Designing a minibinder against a DUF4352 domain

A phenylalanine on a beta strand marks the binding site of this DUF4352 domain-containing protein from Bacillaceae, with a tyrosine, isoleucines and charged residues on the same sheet. The binder is a 72-residue helical miniprotein. All structures here are models, and every verdict on whether binding rises, falls or holds comes from computation rather than measurement.

Target sequence: MALKKYNSSNKEKKLTMEVHHFIKDNKVYIECIVTPDFQFNKGTTKKEGKGYLEVYNNGKKLDEFTSGAFILTNLPKGKNKIDIMLKYNDKSDYGLVKSFTVELD

Starting binder: QEREEFRSIFKAIKKAILNESVDEKEVEKAIKKLEKVIKNFKDDYKKFLEELLEALKDQLKKKRRRRRRRRQ

Predicted complex (target, then binder):
Amino acid sequence: MALKKYNSSNKEKKLTMEVHHFIKDNKVYIECIVTPDFQFNKGTTKKEGKGYLEVYNNGKKLDEFTSGAFILTNLPKGKNKIDIMLKYNDKSDYGLVKSFTVELD
Amino acid sequence: QEREEFRSIFKAIKKAILNESVDEKEVEKAIKKLEKVIKNFKDDYKKFLEELLEALKDQLKKKRRRRRRRRQ
Repeated sequence: MALKKYNSSNKEKKLTMEVHHFIKDNKVYIECIVTPDFQFNKGTTKKEGKGYLEVYNNGKKLDEFTSGAFILTNLPKGKNKIDIMLKYNDKSDYGLVKSFTVELD
Repeated sequence: QEREEFRSIFKAIKKAILNESVDEKEVEKAIKKLEKVIKNFKDDYKKFLEELLEALKDQLKKKRRRRRRRRQ
């Protein structure tokens, strides 16, 4: 029956973020996927569905990326907590964060 | 479309690089496939894949050295 096809509708699109990573030779290879209808970009103006990533290592900002594929290099040996935060181009937050820990030699 | 193709490549290469038990021929196949498809990517995706290609070639060198040592 058609009545069972949907949950309560939400008029706003909700973005989700997936992060996949692996380590090779003390480099952290990262793929970040944001759906639906999101596009990484450069700029300074806040636009829905546009933005970039801020990456933190052990609480300290490491870099910014305007692409969903990037590599972290020159990380200190030992435990590294990586936080990946989705941002609007005016640096305000989408509120999406993914975290993982890597152990480097 | 480019992102979906990239996702597939990332997944396959992750498996080849991280699995020490992966057959040398599987690594060779991944290298040849990657060399063929890199041309379809631009900008940061292409640069990322070029780094992955280098990592796969290093992996192949390591597997070949280990095989030679076992035969000795």

At the outset, the binder's first helix lays F10 across target H20, H21, F22, Y29, I30 and E31. Its third helix rests F48 on target Y29, I30 and A69 through I71. This design is the initial running best, and each mutant is built from and compared with the running best.

With F10L and L52K together, the modelled interface deteriorates sharply. No reliable pose emerges. Binder F10 had spanned the sheet and L52 had leaned on target F22 and Y29, so shrinking one and charging the other plausibly disrupts a shared hydrophobic patch.

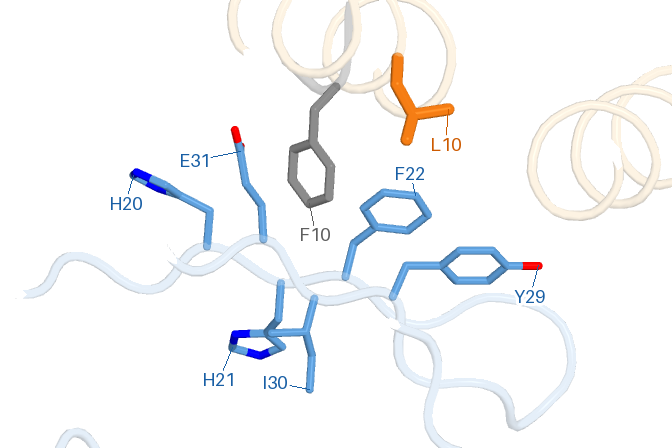
F10L, overlaid on the earlier pose, by target H20 to F22 and Y29 to E31, with the old side chain gray, the new one orange and the target blue. Here and below, any dashes link polar atoms that lie close in one sampled model; some don't hold up in repeat predictions, and the text doesn't count them.

F10S alone is predicted to bind more weakly. Serine only grazes target E31, and binder I17 loses touch with target F22. A small polar side chain apparently cannot cover the surface the ring did.

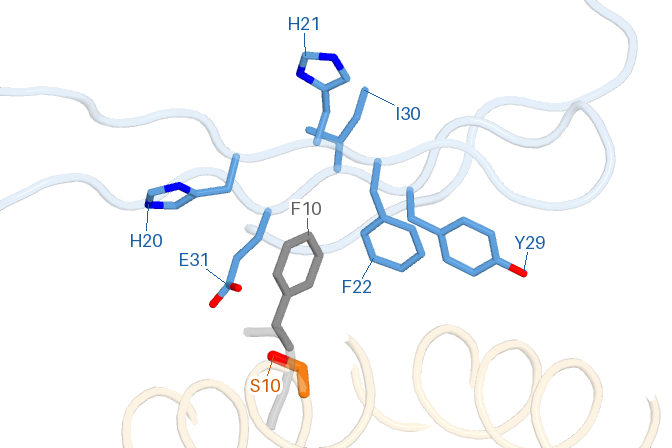
F10S beside target H20 to F22 and Y29 to E31.

The K14R and A55S mutant is strongly disfavored by the calculation, which finds no dependable placement. Binder K14 had hydrogen-bonded to the backbone of target H21 and lain against F22, while A55 brushed target K24 and Y29. Arginine's broader tip or serine's polarity could be responsible.

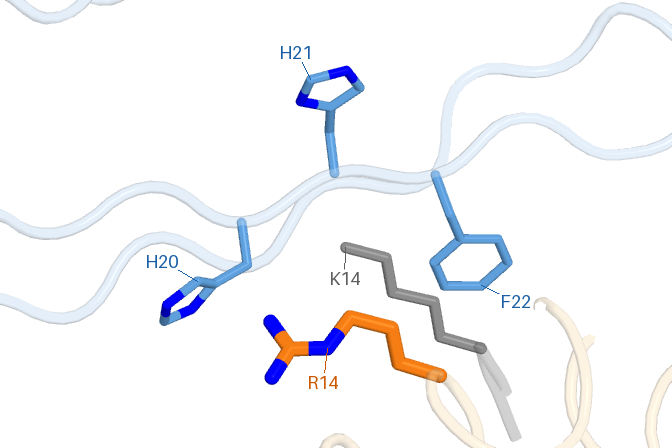
K14R near target H20, H21 and F22.

R7H improves the modelled interface and becomes the running best. Histidine keeps arginine's packing on target H20, E31 and I33, but meets E31 with a hydrogen bond instead of a salt bridge. The compact ring may fit this spot with less loss of flexibility. Elsewhere, binder A55 settles against target K24, L18 leaves target F22, and K62 is no longer close to the like-charged target K24.

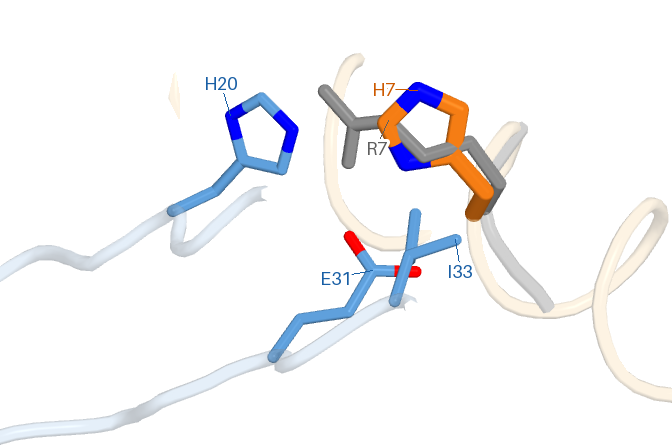
R7H with target H20, E31 and I33.

Combining E51R with L52M gives much weaker predicted binding. The arginine still touches target I71 but sits near the positive K27, and the methionine keeps leucine's partners, target F22 and Y29. The pose shifts: binder Y45 gains target E31, while F6 loses target E31 and A69 and H7 loses I33. Neither mutation can be singled out as the cause.

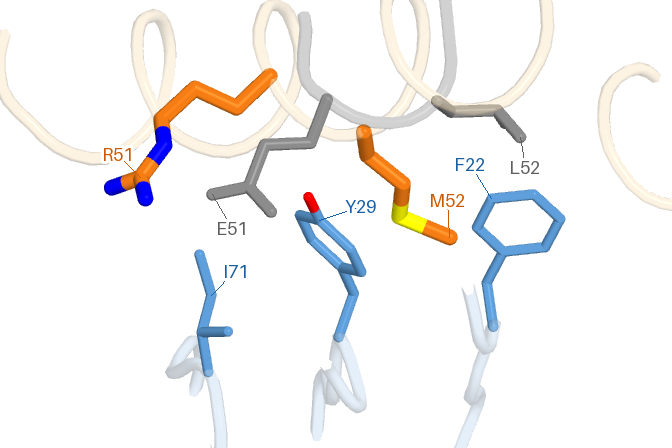
E51R and L52M by target F22, Y29 and I71, with the old binder overlaid on the new pose.

The calculation disfavors Q59L. Binder Q59 had hydrogen-bonded to target K24, whereas leucine makes no lasting contact. Losing that polar link is the likely cost.

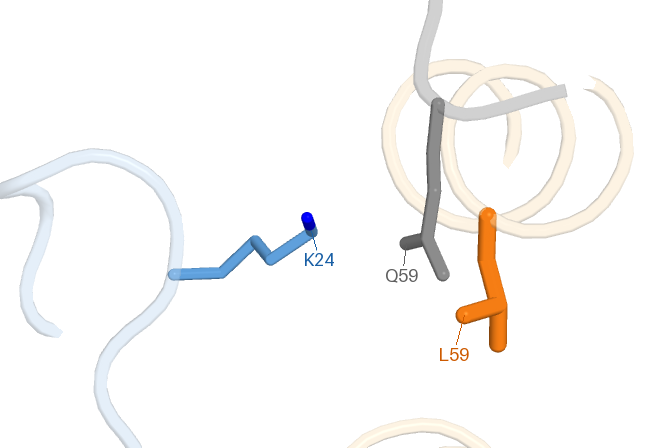
Q59L near target K24.

For R3H with E51F, the modelled interface deteriorates markedly. Both positions keep their partners, target I33 and I71 respectively. However, binder F10 slips off target Y29 and I30, and K14 loses its bond to the H21 backbone. That loosening may explain the result, though which mutation triggers it is unclear.

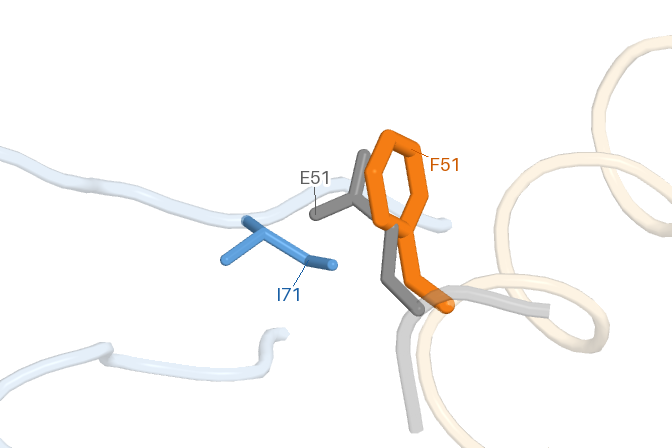
E51F beside target I71.

I13V with L18N is predicted to bind more tightly, and both mutations enter the running best. Valine keeps isoleucine's contact with target F22, and asparagine lightly touches target F22 and I23, where leucine had no steady contact. On the third helix, binder Y45 gains a hydrogen bond to the target G68 backbone and D58 gains a salt bridge to target K24, while Q59 gives up its bond to K24. The pair may let the helices seat better, but their separate effects are unknown.

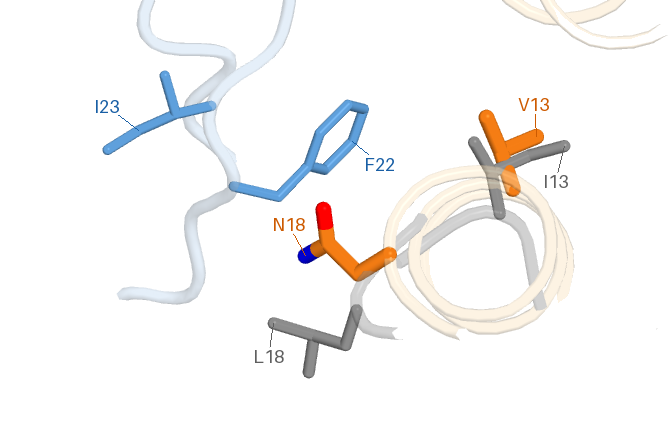
I13V and L18N with target F22 and I23.

I17T with L52I leaves predicted binding essentially unchanged, and the running best stays. Threonine retains target F22 and K24, and isoleucine adds K24 to leucine's F22 and Y29. New polar links, binder E51 to target K27 and Q59 to K24, may offset F10's loss of target Y29 and I30.

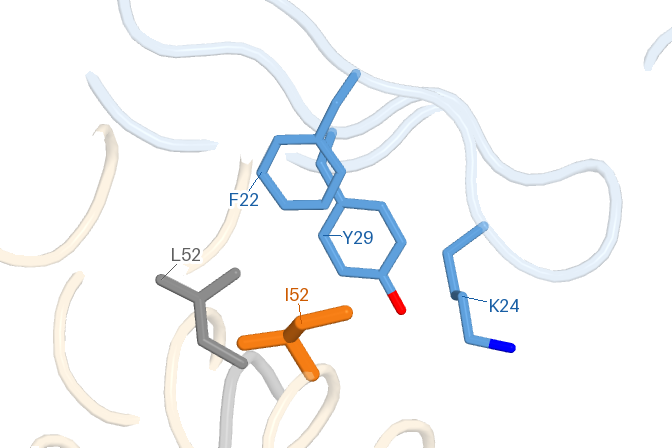
L52I among target F22, K24 and Y29.

F6Y with F10L is heavily disfavored by the calculation. No credible pose remains. Binder F6 had rested on target E31 and A69, where an added hydroxyl might not fit. Removal of the F10 ring is the stronger suspect, given the F10S result.

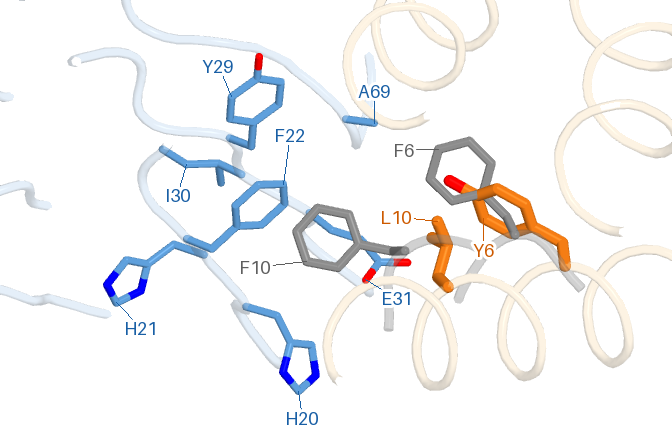
F10L and F6Y by target H20 to F22, Y29 to E31 and A69.

Pairing N19D with Q59L makes no appreciable difference to the modelled interface. Binder position 19 lies in a loop, without steady target contact before or after. Q59 by now only skims target K24, so leucine has no hydrogen bond to remove, which probably explains why it is tolerated here.

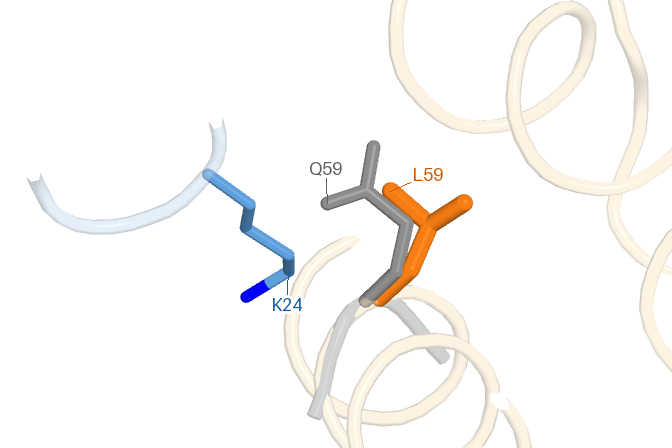
Q59L and target K24.

The F10I and A55M mutant is predicted to bind far more weakly. Isoleucine retains only target E31 from the ring's broad footprint. Methionine reaches target F22 and Y29 as well as K24, but binder K14 loses its backbone bond and D58 its salt bridge. Extra bulk at position 55 does not appear to replace the ring.

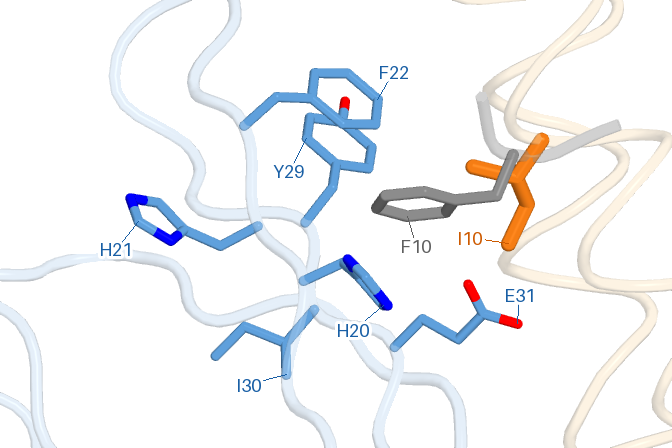
F10I against target H20 to F22 and Y29 to E31.

Predicted binding holds steady with R3I. Arginine had only brushed target I33, T35 and F38, and isoleucine brushes I33, so little seems to be at stake.

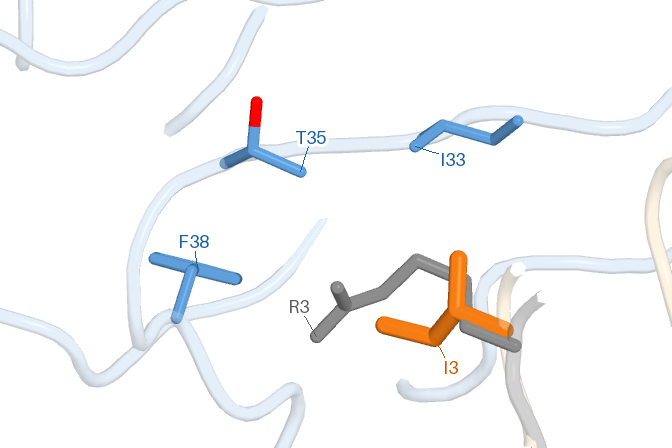
R3I near target I33, T35 and F38.

Q1S with E26T is likewise neutral in the calculation. Neither position, at the binder's N-terminus or on its second helix, holds a contact before or after. Binder Y45 loses its links to target G68 and A69 without evident cost.

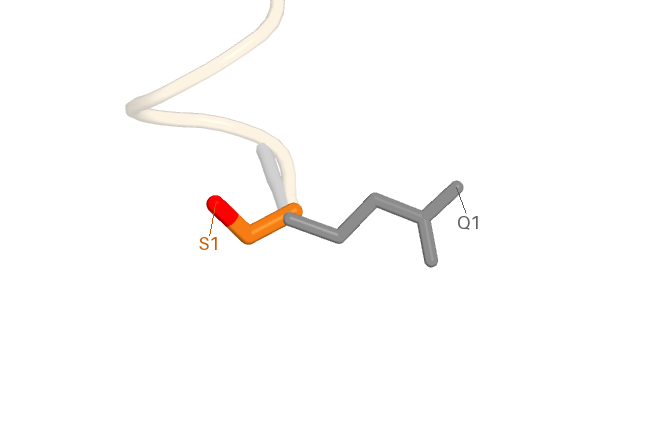
Q1S, with no target residue close enough to draw.

Under I17Y and D44S, the modelled interface deteriorates greatly. Tyrosine touches target F22 and K24 as isoleucine did, and serine, like aspartate, grazes target S67. Binder Y45 loses its bond to target G68, and D58 its packing on K24. The large ring may crowd the site, but the contacts do not account for so big a drop.

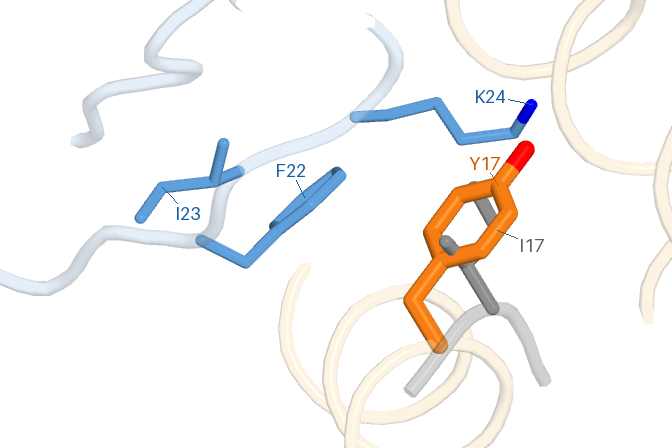
I17Y with target F22, I23 and K24.

L52I on its own is predicted to bind more weakly. It still meets target F22 and Y29, while binder E51 gains a salt bridge to target K27 and Y45 loses its bond to G68. Isoleucine's branching may fit less well, although the neutral result alongside I17T suggests the cost depends on the neighbors.

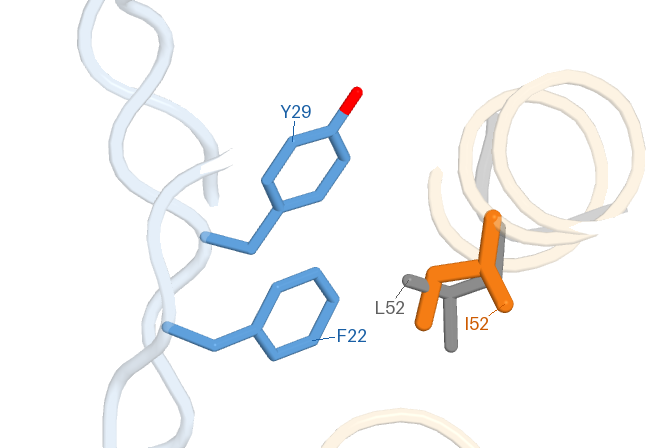
L52I beside target F22 and Y29.

E51K leaves the modelled interface about as good as before. Lysine lies against target I71 just as glutamate did, probably through its aliphatic stem. Positive charge at this position is therefore unlikely to explain the earlier E51R and L52M result by itself.

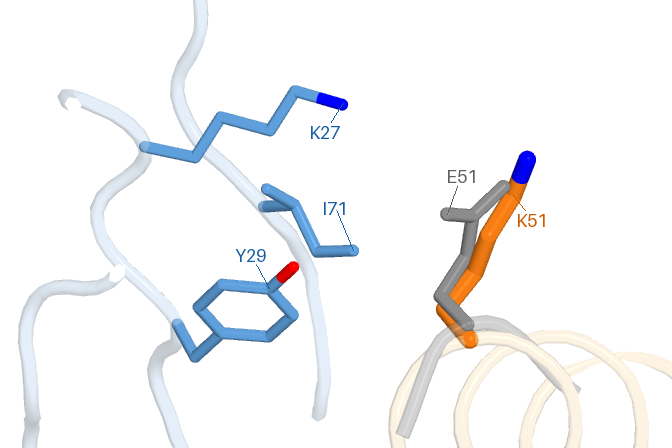
E51K near target K27, Y29 and I71.

The best design overall carries R7H, I13V and L18N. It has a confidently modelled interface and is predicted to bind much more tightly than the starting binder.

Final binder: QEREEFHSIFKAVKKAINNESVDEKEVEKAIKKLEKVIKNFKDDYKKFLEELLEALKDQLKKKRRRRRRRRQ

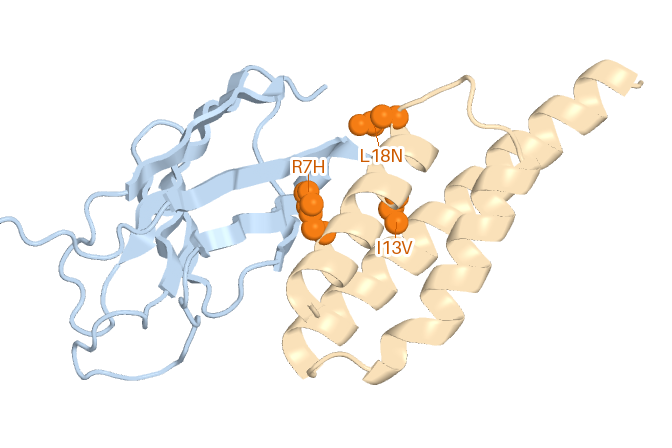
The whole final complex, with the target pale blue, the binder pale orange and side chains that differ from the start as orange spheres.

Against this target, the predictions favor hydrophobic cover of F22 and Y29, bordered by polar contacts. The clearest requirement is phenylalanine at binder position 10, since every mutant with serine, leucine or isoleucine there fares worse. Around it, the favored design sets binder V13, I17 and L52 against target F22, F6 against E31 and A69, and the never-varied F48 against Y29 and A69 through I71.

At the border, the calculation prefers histidine to arginine at binder position 7, facing target E31. The favored design also has binder K14 and Y45 bonding to the target backbone at H21 and G68, and D58 pairing with target K24. Binder positions 1, 3, 19 and 26 appear to have some freedom, and position 51 accepts glutamate or lysine.

The predictions argue against shrinking F10, using L52I alone, or replacing Q59 while it bonds to target K24. They also suggest caution with charge at position 52, arginine at 14, and more bulk at 17, 51 or 55, though each of those warnings rests on paired mutations.